Designing a helical minibinder against a Pseudomonas DUF7716 protein

A surface crowded with aspartates and glutamates poses an awkward chemical problem. Its carboxylates are comfortable in water, and a binder that covers them has to make up for the water it displaces while also fitting the aromatic and aliphatic side chains between them. The site on this target, a DUF7716 domain-containing protein from Pseudomonas, was such a surface. All structures and binding effects described here were inferred by computation, and none was observed in an experiment.

Target sequence: MMKSIAIEKPIVMADLIDSLKSGSGIIDDLCLYTDEEIEIITPETICYLDRYPEIVNDEEVHSDFVNSNELELLYYGQQFKDVLTNVYKQKETANIDVVVQALNYYLDNDDFFDIV

Starting binder, 84 residues: QEELTRREERRERRDEVAEEFGEWLKEKIGEERFEAIVEYVKKNAKTIVEIYEVVREGLDEYLGDDLRTENKLHTFIVYLRRKQ

Predicted complex (target, then binder):
């Protein structure tokens, strides 16, 4: 049974990753947001899901929820899913620390992390 | 004075990836088809996700199964929507 992921509610990063591990595609049309600009993602990072922003004249137009709560865009959902797909293709049993390492690598490098 | 920011560095790198992908794509599909794709992406009222699916289908013979290439296509589409 596919696990339902609530939008516009706080979600712990580790719990989100666990929910998506089964290969659910429901995040493809959502983005991850955080309460503040994140330098480093951890398993304990609190995030929110919401719709993709509209982009008009080099400006992102976010949902009312995102604007009202002054949330910051962390990840486009399709790219978040791509990172997870790549990690689990390399190591099906990858633990949360490895996955989070890959997520931080992608943010910094716009490329996938190679597990040894 | 702290503004510099990791955010700006990430955005600059993302723009570089998108520009490199655009050059690669133009070489692969030719200028006429490339410009048609760029125009479609910039003028369409659809969401980025919907635009991605249409463009990806149209480029299926060029992209293959390569996850990295598909990932960069998404980055390129976002870039085009921002750089109108």
């Amino acid at each position: 049974m596919m696990k339902s992921i609530a939008i516009e509610k706080p979600i712990v990063m580790a719990d989100l990753i666990d929910s998506l591990k089964s290969g659910s595609g429901i995040i493809d049309d959502l983005c991850l947001y955080t309460d503040e600009e994140i330098e480093i993602i951890t398993p304990e990072t609190i995030c929110y899901l919401d719709r993709y922003p509209e982009i008009v004249n080099d400006e992102e137009v976010h949902s009312d929820f995102v604007n009202s709560n002054e949330l910051e865009l962390l990840y486009y959902g399709q790219q978040f899913k791509d990172v997870l797909t790549n990690v689990y293709k390399q190591k099906e049993t990858a633990n949360i620390d490895v996955v989070v390492q890959a997520l931080n690598y992608y943010l910094d490098n716009d490329d996938f992390f190679d597990i040894v | 004075q702290e503004e510099l920011t990791r955010r700006e560095e990430r955005r600059e790198r993302r723009d570089e990836v998108a520009e490199e992908f655009g050059e690669w794509l133009k070489e692969k599909i030719g200028e006429e088809r490339f410009e048609a794709i760029v125009e479609y992406v910039k003028k369409n009222a659809k969401t980025i996700v919907e635009i991605y699916e249409v463009v990806r289908e149209g480029l299926d013979e060029y992209l293959g199964d390569d996850l990295r290439t598909e990932n960069k296509l998404h980055t390129f589409i976002v870039y085009l929507r921002r750089k109108q």

Each mutant was made from the best design so far, called the incumbent, and compared with it. Swaps were carried forward only when their mutant became the new incumbent.

The first mutant was N71S, in the binder's fourth helix. Asn71 hydrogen-bonded to the target's Asp82 and Tyr106 and lay against Tyr106 and Phe112. Predicted binding was about the same, and the starting design stayed the incumbent. Ser71 kept the bond to Tyr106 and made a backbone hydrogen bond with target Gln79, so a smaller polar residue seemed an adequate substitute.

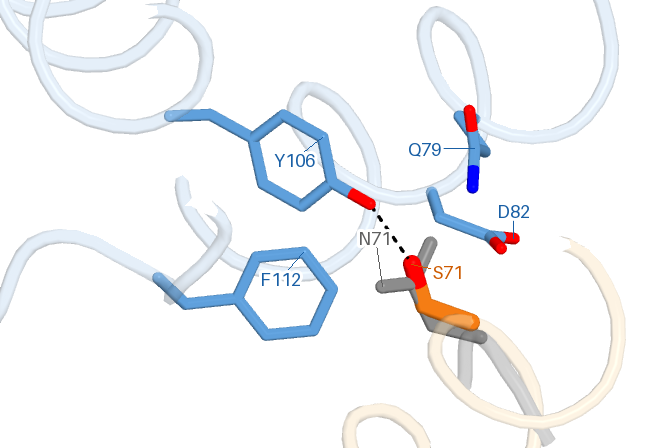
The N71S swap, with the old side chain in gray, the new one in orange, and target Gln79, Asp82, Tyr106 and Phe112 in blue. In every panel, a dashed line is a polar contact in that particular model; only those that persist from model to model count as bonds in the text.

R6D+R10Y+L67Y altered both the first and fourth helices. In the first, Arg6 and Arg10 formed salt bridges with target Asp108 and hydrogen bonds to the backbone of the target loop containing Glu39. In the fourth, Leu67 nestled among target Asp82, Thr85, Asn86 and Phe112. By the model, this mutant was far less likely to bind. It could not be placed reliably on the target, and the loss could not be assigned to any one swap.

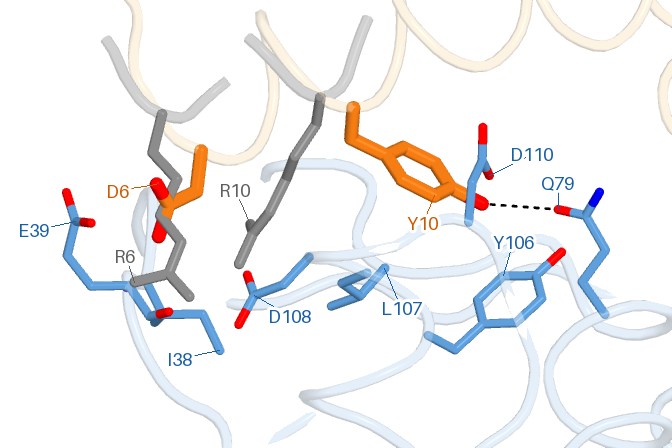
R10Y and R6D, shown with target residues including Ile38, Glu39, Leu107 and Asp108.

In R10Y+R11N+H74N, the same swap of Arg10 was joined by swaps of Arg11, which had no steady partner, and His74, which hydrogen-bonded to target Tyr52 and Gln79 from the fourth helix. The combination was computed to be strongly unfavorable. Again no dependable arrangement of the complex emerged. Suspicion fell on the shared R10Y, although neither mutant isolated it.

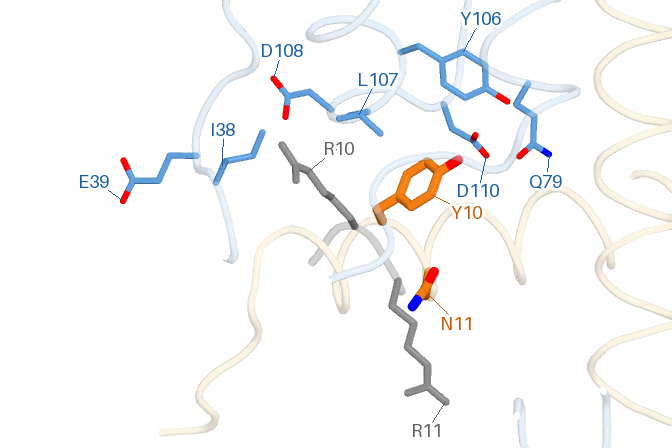
R10Y and R11N, shown with target residues including Ile38, Glu39, Leu107 and Asp108.

R6L+R11N+V78M replaced the binder's Arg6, with its bonds to target Glu39 and Asp108, the unengaged Arg11, and Val78, which rested on target Tyr76. The modelled interaction was essentially unchanged, and the swaps were not kept. Leu6 still touched Glu39 without the polar bonds, Asn11 found no steady partner, and Met78 stayed on Tyr76. The bonds made by Arg6 therefore looked dispensable, and Tyr76 seemed to accept either hydrophobic neighbor.

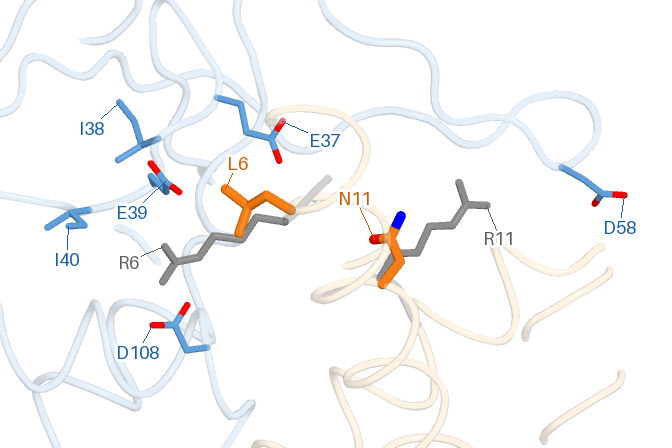
R6L and R11N, with target residues including Glu37, Glu39 and Asp108.

R6E on its own reversed the charge of the arginine that faced target Glu39 and Asp108. This mutant was predicted to bind about as tightly as the incumbent, which stayed. Glu6 lay against Glu39, close to the like charges of both acids, and binder Ile48 gained a contact with target Ile55. Near the start of the helix, water may have screened the repulsion.

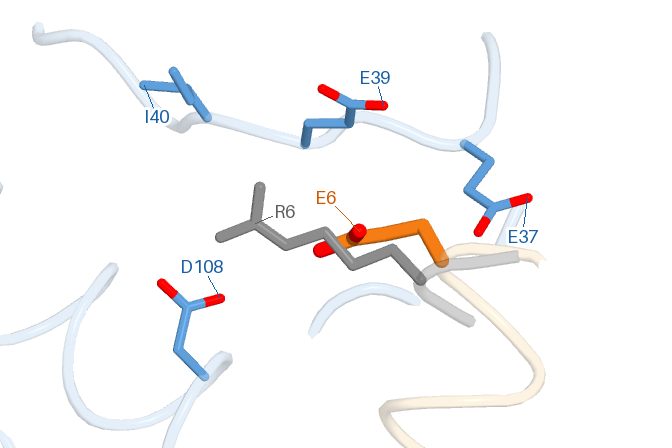
R6E, with target Glu37, Glu39, Ile40 and Asp108.

L67F put an aromatic ring in place of the leucine seated among target Asp82, Thr85, Asn86 and Phe112. The modelled interaction got much weaker. Phe67 only grazed target Asp82, Lys89 and Phe112, and a new contact between binder Arg82 and target Glu60 did not compensate. Both side chains are hydrophobic, so shape was the likely problem: a broad, rigid ring apparently could not settle where leucine did.

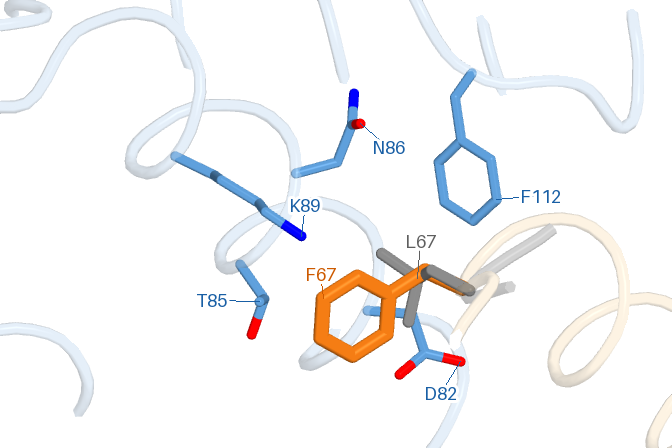
L67F, with target Asp82, Thr85, Asn86, Lys89 and Phe112.

R6K+Y52N+H74E changed Arg6, the binder's own Tyr52, which leaned on target Gln78 from the third helix, and His74, which covered target Tyr76, Gln78 and Gln79. The set was computed to be roughly neutral and was not carried forward. Lys6 touched target Glu37 and Glu39, and Asn52 scarcely reached Gln78. Glu74 kept contact with Gln78 but lost the histidine's hydrogen bonds and sat near the like charge of target Asp82. Those bonds seemed inessential, though new contacts, such as a backbone hydrogen bond between binder Gln84 and target Asp58, may have offset their loss.

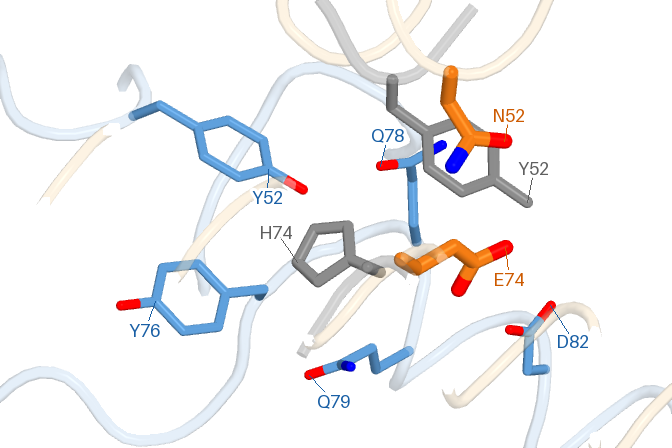
H74E and Y52N, with the target's Tyr52, Tyr76, Gln78, Gln79 and Asp82.

N71H exchanged the asparagine bonded to target Asp82 and Tyr106 for another polar residue. The mutant was predicted to bind far more weakly. Its position on the target was too uncertain for contacts to be read. Since serine had been tolerated, a plausible inference was that the imidazole ring was too bulky for the space beside target Tyr106 and Phe112.

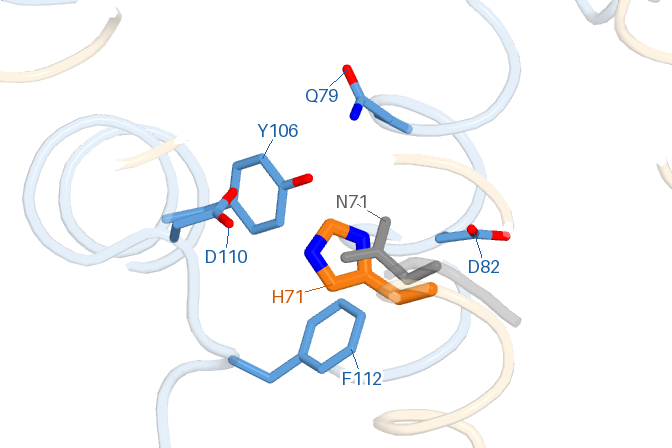
N71H, with target Gln79, Asp82, Tyr106, Asp110 and Phe112.

R10Y was then made alone. Arg10 hydrogen-bonded to the backbone of target Ile38 and Glu39, lay along Leu107 and paired with Asp108. The swap was computed to be highly unfavorable. Tyr10 kept only the contact with Leu107, and new hydrogen bonds from binder Arg7 and Arg14 did not make up the difference. The guanidinium group probably mattered because it could engage backbone carbonyls and a carboxylate together. This swap could by itself have accounted for the losses in both earlier mutants that contained it.

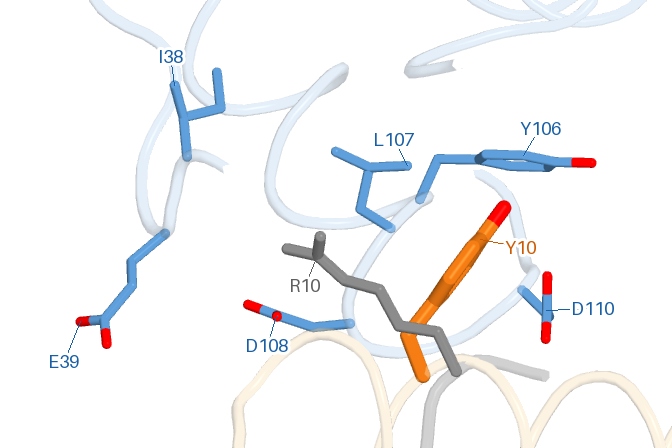
R10Y, with target Ile38, Glu39, Tyr106, Leu107, Asp108 and Asp110.

N71E placed an acid where the binder's amide had met target Asp82, Tyr106 and Phe112. Binding became much less likely, by the model, and no trustworthy bound structure was obtained. Glutamate is longer than asparagine and would bring a negative charge toward Asp82, so crowding, repulsion or both may have been responsible.

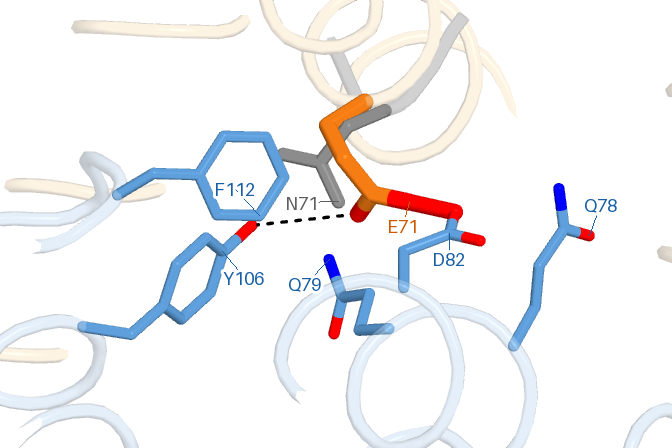
N71E, with target Gln78, Gln79, Asp82, Tyr106 and Phe112.

R6M+L67V+N71V combined a swap of Arg6 with valines in place of Leu67 and Asn71, which both contacted target Asp82 and Phe112. The modelled interaction got far weaker, and the binder had no well-defined placement. Position 6 had tolerated several residues, which made the valines the likelier cause. Valine has less reach than leucine, lacks a hydrogen-bonding side chain and is a poorer helix former, but these effects could not be separated.

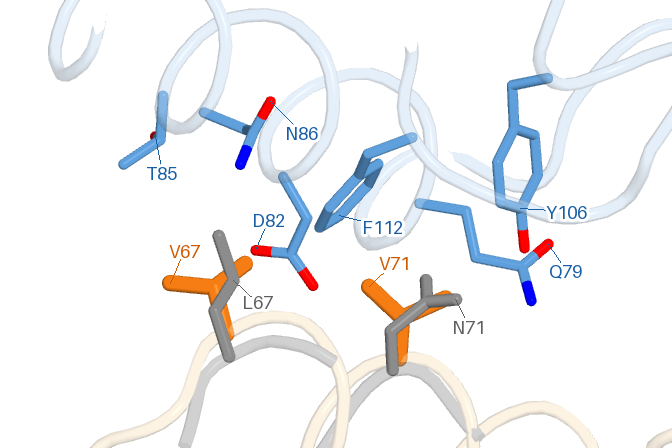
N71V and L67V, with target Gln79, Asp82, Thr85, Asn86, Tyr106 and Phe112.

R68E reversed a charge in the fourth helix, where Arg68 formed salt bridges with target Asp111 and Asp114 and rested on Phe112. The mutant was predicted to bind far more tightly and became the incumbent. Glu68 lost those interactions and sat near the like charge of Asp111. Elsewhere, binder Thr47 came against target Tyr52 and Glu54, Arg10 added close contact with target Asp108, and Arg6 lost its hydrogen bond to the backbone of target Glu39. The binder may have shifted into a better fit, but the contacts did not explain so large a gain.

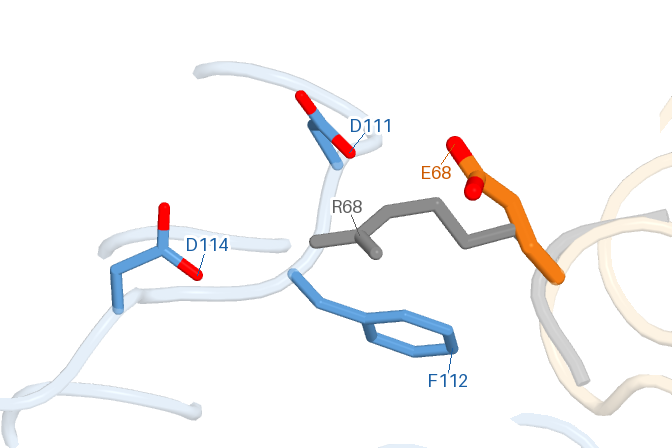
R68E, with target Asp111, Phe112 and Asp114.

R10W+A45L+L67R was built on the design carrying R68E. It replaced Arg10, bonded to the target's backbone and Asp108, the loop residue Ala45, which brushed target Ile55, and Leu67, still seated by target Thr85 and Phe112. The swaps were computed to be very unfavorable together. Trp10 touched target Leu74 and Leu107 and hydrogen-bonded to Asp108, but lost the backbone bonds. Leu45 had no steady partner, and Arg67 formed a salt bridge with target Asp82 while giving up the leucine's other contacts. Given the earlier single swaps, position 10, position 67 or both could have caused the loss.

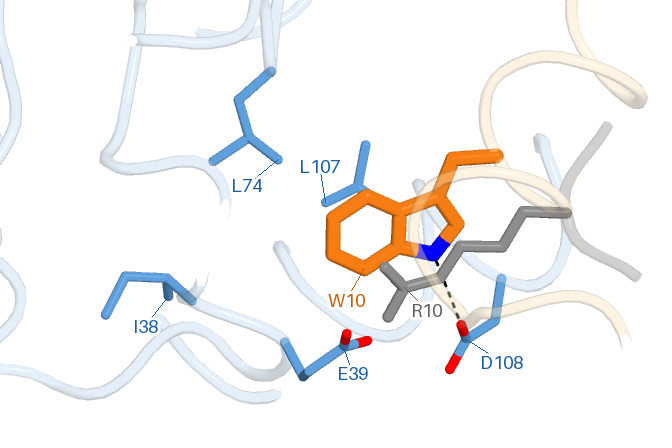
R10W, with target Ile38, Glu39, Leu74, Leu107 and Asp108.

R6K+E53R+H74F involved Arg6, still paired with target Asp108, Glu53, which had no steady contact from the third helix, and His74, which hydrogen-bonded to target Tyr52 and covered Tyr76, Gln78 and Gln79. The modelled interaction got stronger, and all three swaps joined R68E in the new incumbent. Lys6 kept the salt bridge. Arg53 reached a further target loop, pairing with Asp29 and hydrogen-bonding to the backbone of Asp28. Phe74 covered the same residues as histidine without the hydrogen bond, and binder Arg82 gained a salt bridge with target Glu60 and a hydrogen bond to Tyr76. The added charge pairs and the more hydrophobic ring were both plausible contributors, but no swap was tested alone.

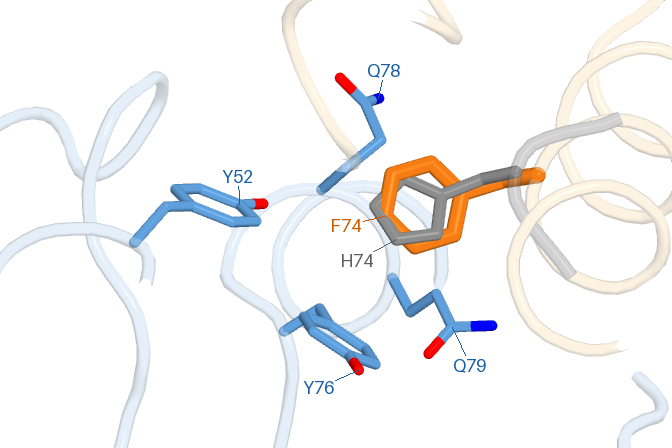
H74F, with the target's Tyr52, Tyr76, Gln78 and Gln79.

V49Q introduced a longer, polar side chain in the third helix, where Val49 lay against the target's Tyr52. The mutant was less likely to bind, by the model. Gln49 kept that contact and added hydrogen bonds to target Asp29 and the backbone of Asp28, but binder Lys6 lost its salt bridge and Arg82 lost its bonds to target Glu60 and Tyr76. Bonding to a loop already served by binder Arg53 may have been worth less than what was given up elsewhere.

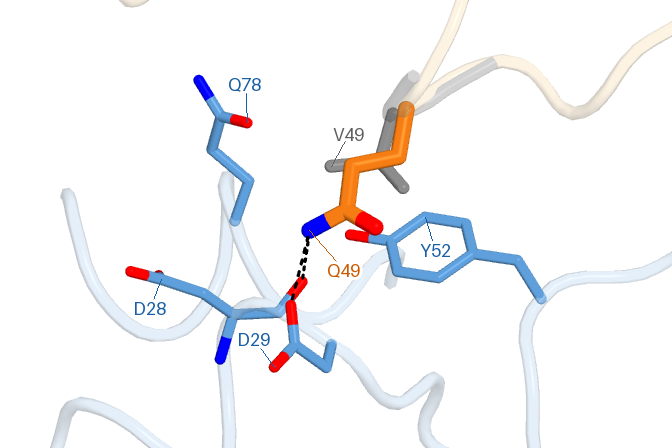
V49Q, with the target's Asp28, Asp29, Tyr52 and Gln78.

V17W enlarged a first-helix residue that touched target Asp110. Predicted binding was weaker. Trp17 still met Asp110, but binder Arg10 lost its hydrogen bonds to the backbone of target Ile38 and Glu39, and binder Glu3 came near the like charge of Glu39. The bulky indole probably displaced the helix enough to disturb contacts a couple of turns away.

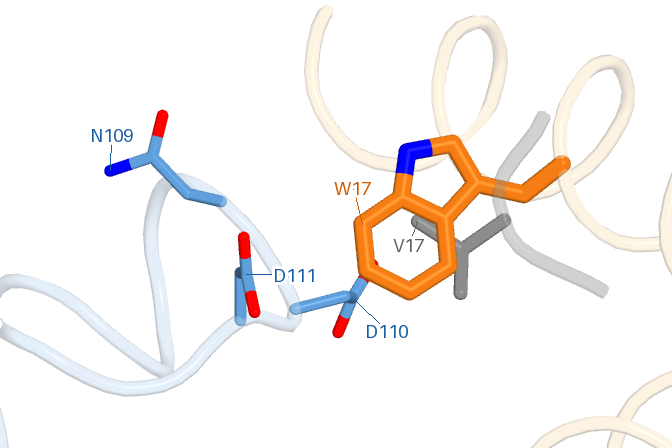
V17W, with target Asn109, Asp110 and Asp111.

R13I+R14K+Y62E changed Arg13, which rested on target Asn109, Arg14, which paired with target Asp110, and Tyr62, a third-helix residue with no steady target contact. The modelled interaction held about level, and the incumbent stayed. Ile13 and Lys14 preserved the contacts of the arginines, suggesting that neither position needed a guanidinium group. Binder Thr75 gained a hydrogen bond to Asp110, while Arg82 lost its bonds to target Glu60 and Tyr76.

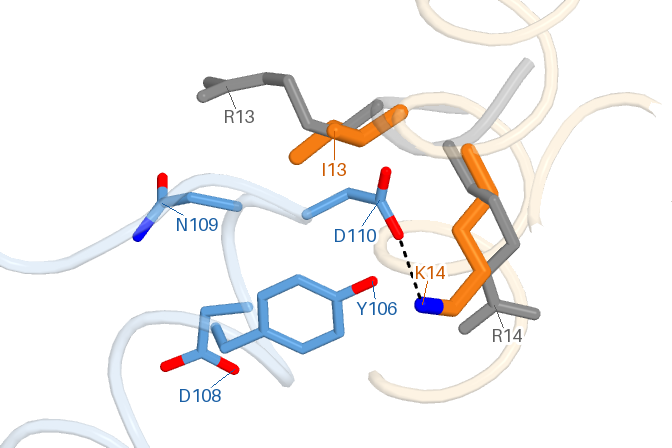
R13I and R14K, with target Tyr106, Asp108, Asn109 and Asp110.

E57K reversed the charge of Glu57, a third-helix residue that made no lasting contact with the target. The swap was computed to be about neutral and was not kept. Lys57 found no partner either, which suggested that extra positive charge did little for this acidic target without a specific group to pair with.

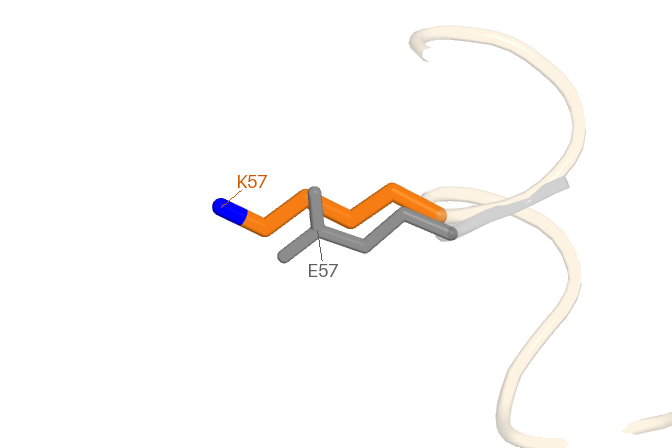
E57K, with no target residue near enough to be drawn.

The best design overall was the starting binder with R6K+E53R+R68E+H74F. It was predicted to bind far more tightly than the start, and its interface was modelled with confidence.

Final sequence: QEELTKREERRERRDEVAEEFGEWLKEKIGEERFEAIVEYVKKNAKTIVEIYRVVREGLDEYLGDDLETENKLFTFIVYLRRKQ

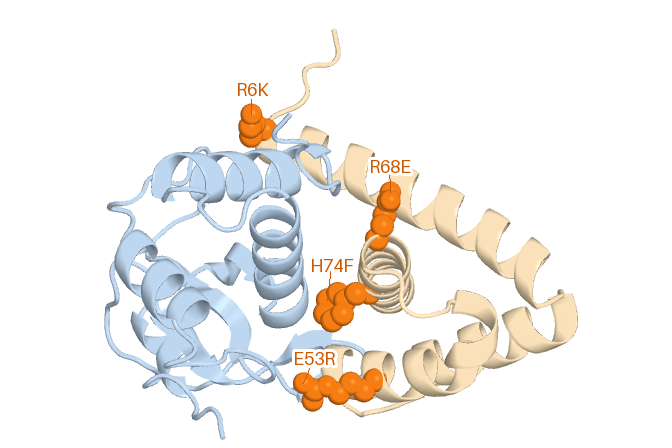
The whole final complex, with the target in pale blue, the binder in pale orange, and the side chains that differ from the start as orange spheres.

The predictions favored a binder that held this target chiefly through its first and fourth helices, with the strictest demands at binder positions 10, 67 and 71. Position 10 called for arginine, linking the backbone of target Ile38 and Glu39 to Asp108. Position 67 called for leucine, fitted among target Asp82, Thr85, Asn86 and Phe112. Position 71 called for a small, neutral hydrogen-bonding residue, asparagine or serine, next to target Tyr106. At position 68, glutamate was strongly preferred to arginine, for reasons the contacts left unclear.

Around that core, the predictions favored Arg53 beside target Asp29 and Phe74 over target Tyr76, Gln78 and Gln79, as a set introduced with Lys6. Binder positions 6, 13, 14 and 78 tolerated alternatives, as did the unengaged position 57. The changes to avoid were aromatic residues at 10 or 67, larger or acidic residues at 71, and tryptophan at 17 or glutamine at 49 in place of the compact valines. Charge alone was a poor guide to predicted binding, and a new polar contact was worth judging together with whatever it cost elsewhere in the interface.